Student: The target is Toxin ParE1 from Devosia: MRFSLNYKAVMPMRAIDLKPLAREDWRGIWDHGIENWSATTAKSYYNRIANRLEDLAVGKLIGLPAYNYPGVLKSLIGSHAIYFRIEPKTLTVLRILHQGMDVGKNL

The starting binder is a nanobody, numbered sequentially along its chain: QVQLVESGGGLVQAGGSLRLSCAASGFTFGPTIMAWYRQAPGKEREWVAAILTRRNEIKYADSVKGRFTISRDNAKNTVYLQMNSLKPEDTAVYYCYVFSMSTYWGQGTQVTVSA

Backbone model:
């Protein structure tokens, strides 16, 4: 795994494109958190996911290859994995799945 | 429900200045990224500047560094782009971009810099 941590470098910021399924995934995580935890805990978890997406968009973190899915990367955060593609100007978020989910049935 | 209202574009001579504004409203979750992009005729859209709002981190494309300043008004959820020392190559449609659990784009505002 290669990790880029250069706060002084000016990096192109990629626009985040959250695909419909990924948007639904994230909304579901939020709804689950509100229903089963406190609002404070749900908000904290929302912010962790948002921070991860920001770090990926600006190139502070890079993902790991997603098993059996060429061109797809993943980043683990909390109990979830963010599945995405990187292009020169765009970070495309495909899914945000619980780590116990079967990737083949959900990608 | 989410609305982005851009303003401040126009025609200006090289060396001049313009200030763009983007008022953002209707969000359930506060914006985590507020940014400006631009697209010149016949070219792909390119990133100009961004604020990562929770970290108060500001970033610029190399082509505008030192000439443009991005800022926000926290109370109004408004992001600004102060553009100084404008050049003809800055001519483009400028788009406001907001990320808040989804991606939102403004309609764009035209900036034209004459020689």
């Amino acid at each position: 795994m290669r990790f880029s941590l250069n706060y002084k470098a000016v990096m192109p910021m990629r626009a985040i494109d959250l695909k419909p399924l990924a948007r639904e995934d994230w909304r579901g995580i939020w709804d689950h958190g509100i229903e089963n935890w406190s609002a404070t805990t749900a908000k904290s978890y929302y912010n962790r996911i948002a921070n991860r997406l920001e770090d990926l968009a600006v190139g502070k973190l890079i993902g790991l290859p997603a098993y059996n899915y060429p061109g797809v990367l993943k980043s683990l955060i909390g109990s979830h994995a963010i599945y995405f593609r990187i292009e020169p100007k765009t970070l495309t978020v495909l899914r945000i799945l619980h780590q116990g989910m079967d990737v083949g049935k959900n990608l | 429900q989410v609305q982005l209202v851009e303003s401040g574009g126009g025609l200006v001579q090289a060396g001049g200045s313009l200030r763009l504004s983007c008022a953002a409203s209707g969000f359930t979750f506060g914006p985590t990224i507020m940014a400006w992009y631009r697209q010149a005729p016949g070219k792909e859209r390119e990133w100009v500047a961004a604020i990562l709002t929770r970290r108060n981190e500001i970033k610029y494309a190399d082509s505008v560094k030192g000439r443009f300043t991005i800022s926000r008004d926290n109370a109004k959820n408004t992001v600004y782009l102060q553009m100084n020392s404008l050049k003809p190559e800055d001519t483009a449609v400028y788009y406001c971009y907001v990320f808040s659990m989804s991606t939102y784009w403004g309609q764009g505002t035209q900036v034209t810099v004459s020689a």

Where do they meet?

Tutor: The nanobody's CDR loops cover a helical face of the target, including Trp26, Tyr46 and Glu54, while its framework lies against target Met13 and Ala15. All structures and binding outcomes here are computed predictions, with nothing measured in an assay.

Student: Round one swaps I33N/E57L. Ile33 in CDR1 rests on target Met13 and Glu54, and Glu57 in CDR2 forms a salt bridge with target Lys60.

Tutor: Computed binding holds level, so the start remains the running best. Asn33 hydrogen-bonds to target Glu54, while Leu57 finds no lasting partner. Gains and losses may cancel.

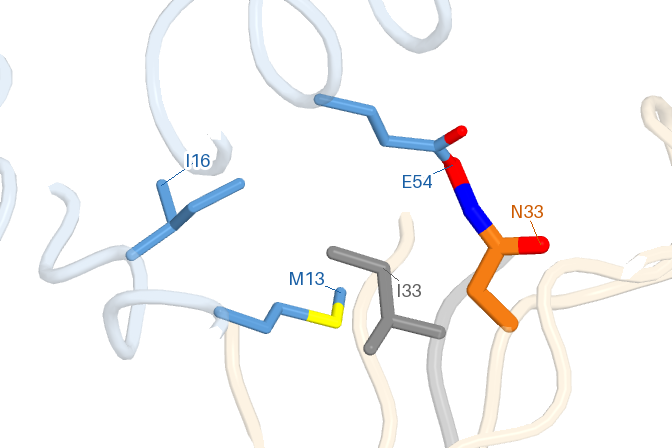
I33N beside target Met13, Ile16 and Glu54, with the old side chain gray, the new orange and the target blue. These views use one predicted model apiece and draw its polar contacts as dashes; a bond that most other predictions lack is treated as absent in the text.

Student: What about F29M/M101L? Phe29 in CDR1 touches target Arg27, Trp30 and Tyr46; Met101 in CDR3 touches target Trp26, Arg27 and Tyr46.

Tutor: Computed binding goes down, and the binder cannot be placed reliably. This aromatic patch may prefer the original shapes, but neither swap can be singled out.

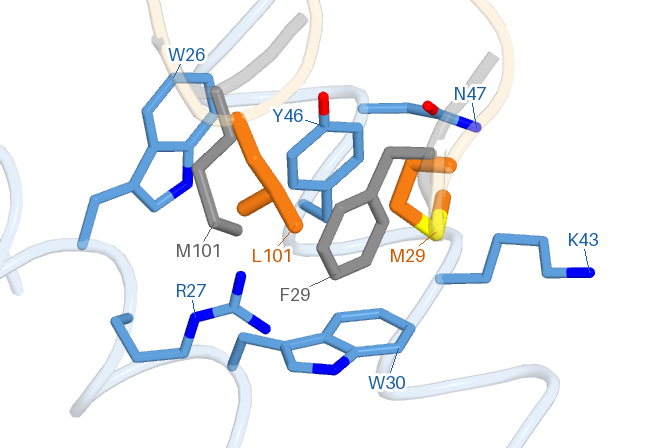
F29M/M101L near target Trp26, Arg27, Trp30 and Tyr46.

Student: F29N/L52H changes that phenylalanine again, plus Leu52 in CDR2, which lies against target Glu54.

Tutor: Down goes computed binding, by a large margin, again without a trustworthy pose. A small polar asparagine probably covers aromatic rings poorly, though His52 may contribute.

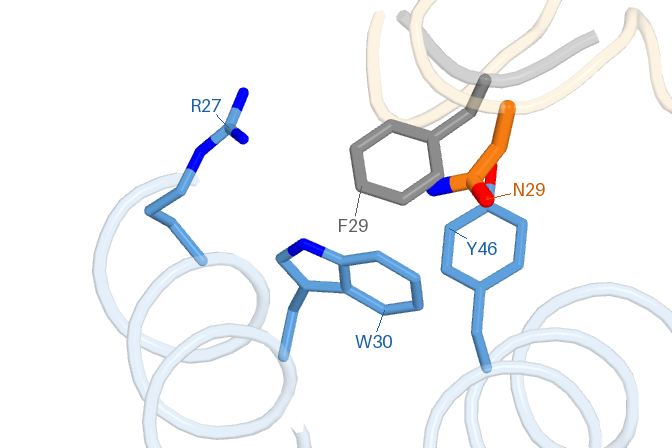
F29N with target Arg27, Trp30 and Tyr46.

Student: And R55L/M101V? Arg55 in CDR2 pairs with target Asp55 but sits near the like-charged Lys60. Met101 is on the aromatic patch.

Tutor: Computed binding is about unchanged, and neither is kept. Leu55 leans on target Lys60, while Val101 retains target Trp26 and Tyr46 but loses Arg27. Relieving repulsion might offset the lost salt bridge.

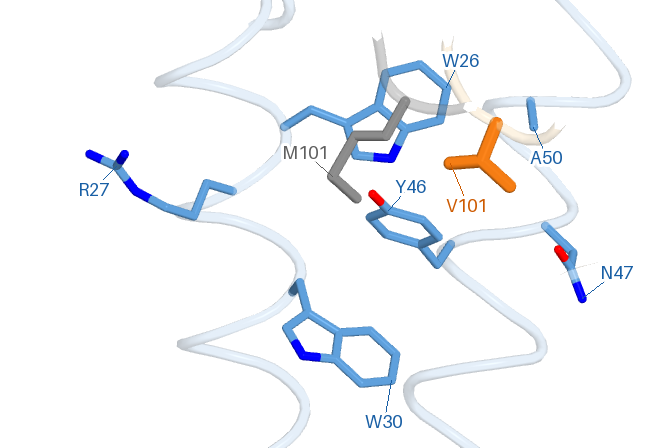
M101V near target Trp26, Arg27, Trp30 and Tyr46.

Student: Next is F99W, in CDR3, where Phe99 nestles among target Ile16, Trp26 and Leu53.

Tutor: That sends computed binding down and leaves the pose uncertain. Tryptophan's larger ring system may not fit this hydrophobic pocket.

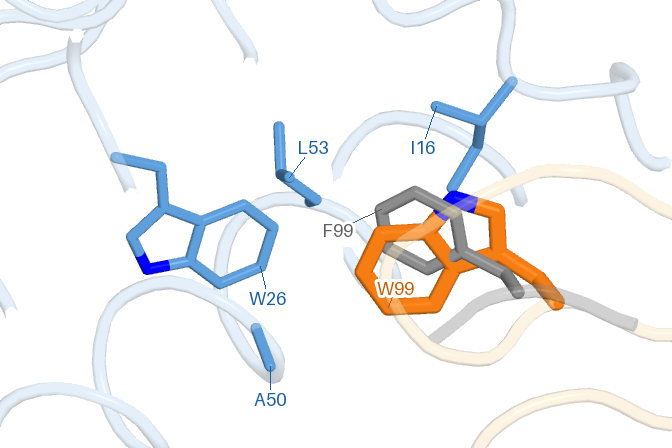
F99W among target Ile16, Trp26, Ala50 and Leu53.

Student: How does L52F fare? Leu52's only partner is target Glu54.

Tutor: Computed binding goes up, making this the running best. Phe52 keeps target Glu54 and also reaches Met13 and Val58. The broader ring probably buries nonpolar surface that leucine leaves exposed.

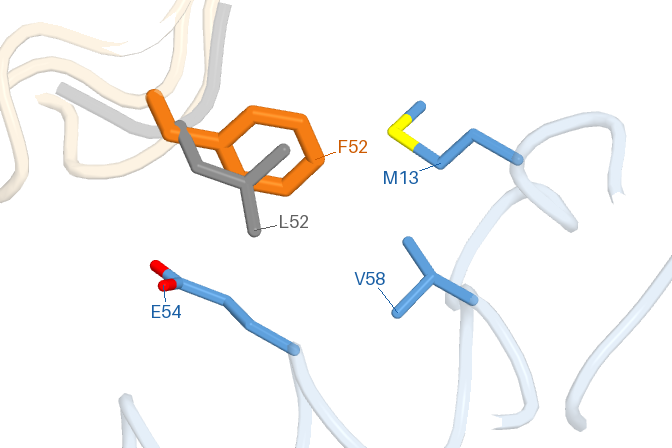
L52F with target Met13, Glu54 and Val58.

Student: Then A35T/Y97R. Ala35 in CDR1 grazes target Met13. Tyr97 in CDR3 covers target Met13 and Ala15 and hydrogen-bonds to the Ile16 backbone.

Tutor: Computed binding goes down sharply. Thr35 still just grazes; Arg97 keeps the hydrogen bond and target Ala15 but loses Met13. Binder Ile33 and Tyr37 also lose contacts with that methionine. A charge may suit this nonpolar spot badly, though either swap could be responsible.

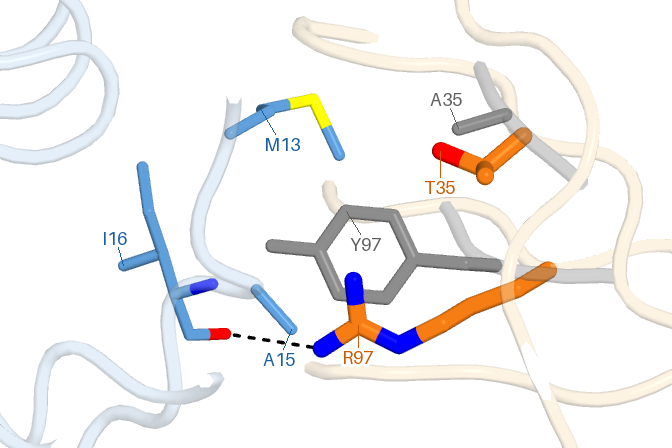
A35T/Y97R beside target Met13, Ala15 and Ile16.

Student: What does G30P do? Gly30 in CDR1 has no stable contact with the target.

Tutor: It leaves computed binding about where it was, and is not kept. Pro30 only brushes target Tyr46, and any stiffening of the loop brings no evident benefit.

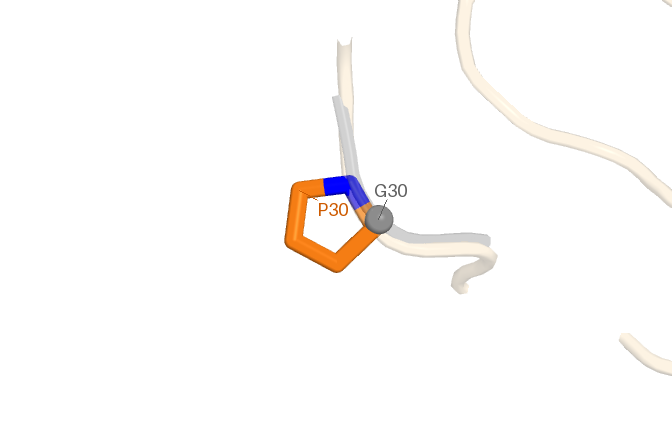
G30P, with no target residue close enough to draw.

Student: And T32S, where Thr32 in CDR1 hydrogen-bonds to target Glu54?

Tutor: Computed binding stays much the same, so threonine remains. Ser32 skims target Tyr46, Ala50 and Glu54 without that bond, which suggests the bond matters little.

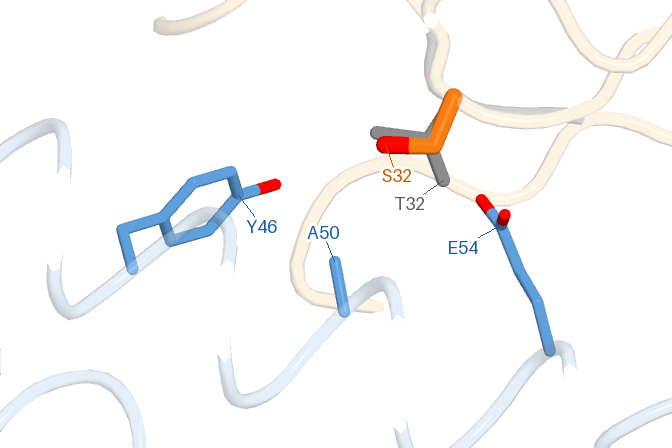
T32S near target Tyr46, Ala50 and Glu54.

Student: T103S makes the same swap in CDR3, where Thr103 hydrogen-bonds to the backbone of target Ile16.

Tutor: Here computed binding goes up, and Ser103 joins the running best. It keeps that bond, while binder Arg54 loses one to target Asn51. The contacts don't explain the gain; perhaps an unbranched side chain sits more easily against the strand.

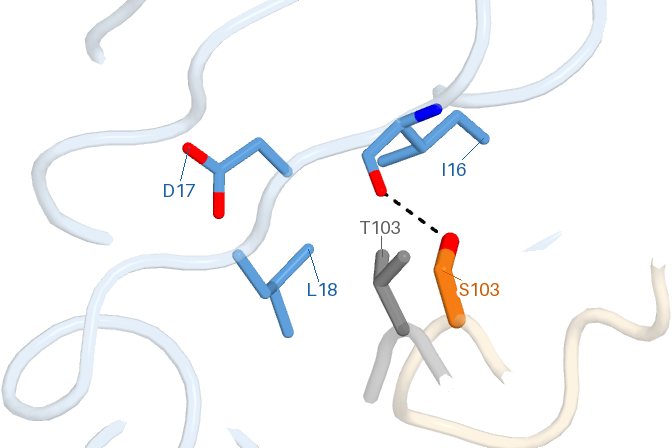
T103S beside target Ile16, Asp17 and Leu18.

Student: What of S100Y? Ser100 in CDR3 makes only glancing contact with target Tyr46.

Tutor: Computed binding goes down a long way. Tyr100 gains no real contact, and its neighbor Met101 loses both target Arg27 and a backbone hydrogen bond with target Tyr46. The bulky ring probably displaces the loop.

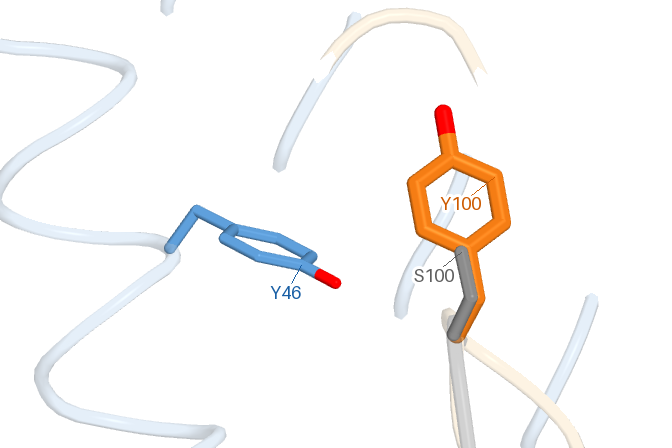
S100Y with target Tyr46.

Student: G30P comes up again, now with Ser103 present and Gly30 still without a partner.

Tutor: There is no clear change in computed binding, so glycine stays. Pro30 grazes target Tyr46, and binder Thr32 and Met101 lose hydrogen bonds at little apparent cost.

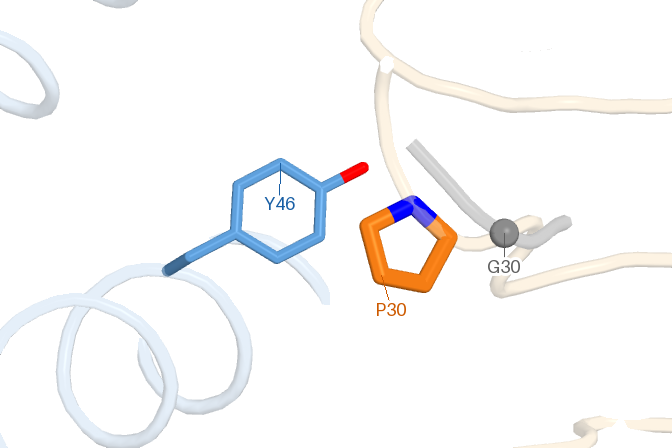
G30P near target Tyr46.

Student: Now R54N/I58L, both in CDR2. Arg54 currently rests on target Asn47, and Ile58 has no regular target contact.

Tutor: Computed binding goes up, and both enter the running best. Asn54 still lies against target Asn47 and hydrogen-bonds to it and Asn51; Leu58 stays clear of the target. Amides can both donate and accept hydrogen bonds, making Asn54 the likelier cause, though the swaps are not separated.

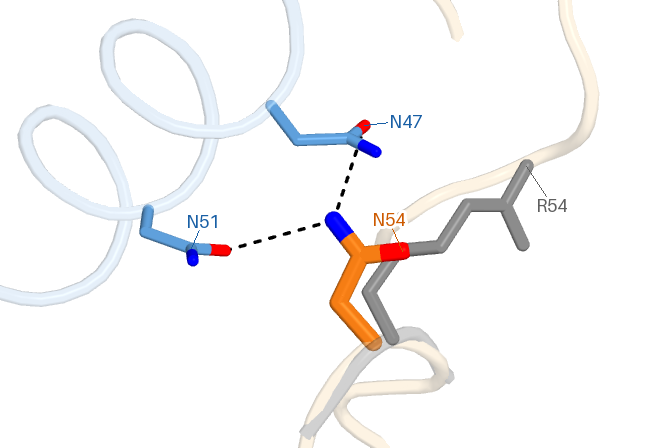
R54N with target Asn47 and Asn51.

Student: What about F29Y/S103T? Phe29 now sits on target Trp30 and Tyr46, and Ser103 bonds to the target's Ile16 backbone.

Tutor: With this pair computed binding goes down, although both new residues keep those contacts. Given the earlier gain with serine, Thr103 could account for it, so Tyr29's effect is unclear.

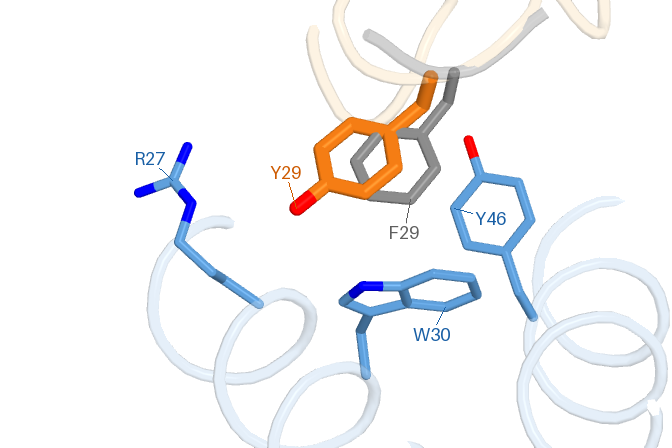
F29Y beside target Arg27, Trp30 and Tyr46.

Student: And N54T/R55L? Binder Asn54 bonds to target Asn47 and Asn51. Binder Arg55 hydrogen-bonds to the target's Asn51 backbone and forms salt bridges with its Glu54 and Asp55, still near Lys60.

Tutor: Computed binding goes down. Thr54 keeps a hydrogen bond to target Asn51 but loses the one to Asn47, and Leu55 merely rests on Asn51. The lost polar contacts probably matter, but since R55L was tolerated alongside M101V, I can't pin this on it alone.

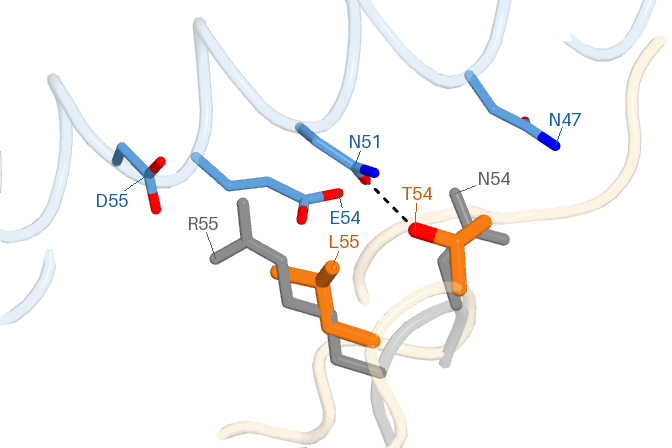
N54T/R55L near target Asn47, Asn51, Glu54 and Asp55.

Student: Then S102H/S103V in CDR3. Ser102 lightly touches target Arg23, and Ser103 has its bond to the target backbone.

Tutor: The result is a steep drop in computed binding. His102 presses against target Arg23, and Val103 touches target Ile16 without a hydrogen bond. Valine is branched like threonine but lacks the hydroxyl, a plausible double cost, though histidine could also hurt.

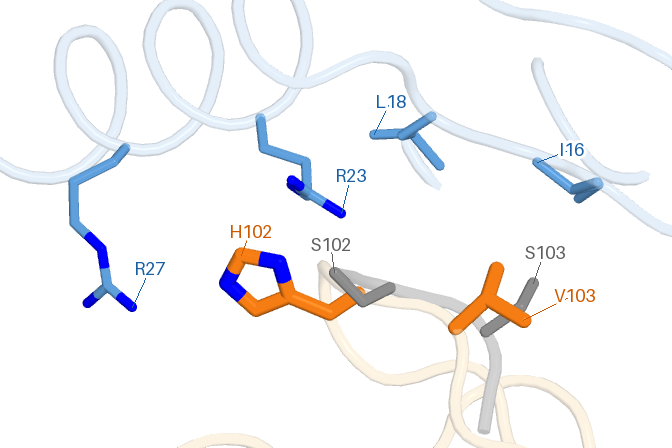
S102H/S103V among target Ile16, Leu18, Arg23 and Arg27.

Student: Does G30P behave differently with Asn54 and Leu58 in place? Gly30 still has no firm contact.

Tutor: Computed binding again holds steady, and glycine is retained. Pro30 just skims target Tyr46, so this position seems peripheral.

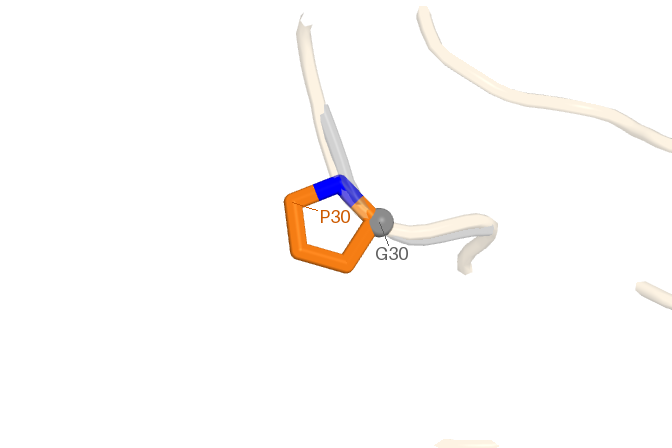
G30P, with no target residue near enough to show.

Student: And S103T by itself, replacing the serine bonded to the target's Ile16 backbone?

Tutor: Computed binding goes down, so serine stays. Thr103 makes the same bond, which points to its extra methyl group as the cost, although the contacts don't show why.

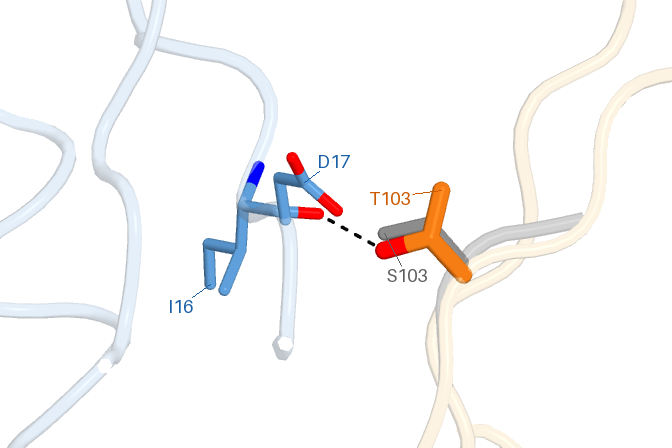
S103T beside target Ile16 and Asp17.

Student: Which design comes out best overall?

Tutor: The one carrying L52F/T103S/R54N/I58L. Its computed binding is far above the start's, and its interface is predicted with confidence: QVQLVESGGGLVQAGGSLRLSCAASGFTFGPTIMAWYRQAPGKEREWVAAIFTNRNELKYADSVKGRFTISRDNAKNTVYLQMNSLKPEDTAVYYCYVFSMSSYWGQGTQVTVSA

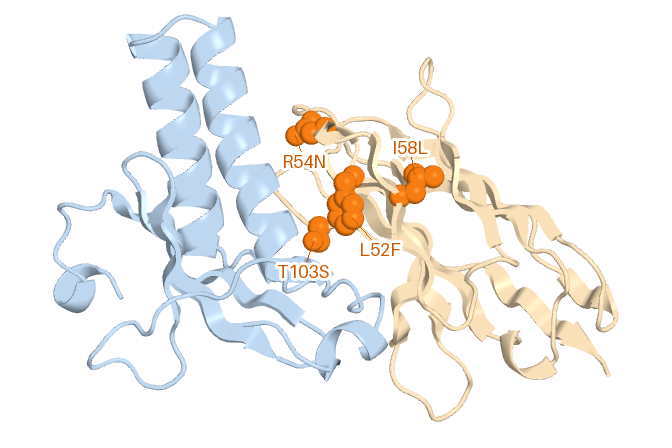
The final complex, with the target pale blue, the binder pale orange and side chains that differ from the start as orange spheres.

Student: So what does this target want from a binder?

Tutor: The predictions favor nonpolar cover, with polar groups placed beside specific partners. Binder Phe52 spans target Met13 and Val58, Phe99 fills the pocket by target Ile16, Trp26 and Leu53, and Phe29 and Met101 cover the aromatic patch around target Tyr46. Binder Tyr37 and Tyr97 combine packing on target Met13 and Ala15 with hydrogen bonds to its backbone.

Position 103 does best with a small, unbranched hydroxyl side chain facing target Ile16. Asn54 appears to suit the target's Asn47 and Asn51, and Arg55 its Glu54 and Asp55, though that evidence comes from paired swaps.

The predictions argue against tryptophan at binder position 99, tyrosine at 100 and branching at 103, and less certainly against losing the ring at 29 or putting a charge at 97. The swaps tried at 30 and 32 make little difference.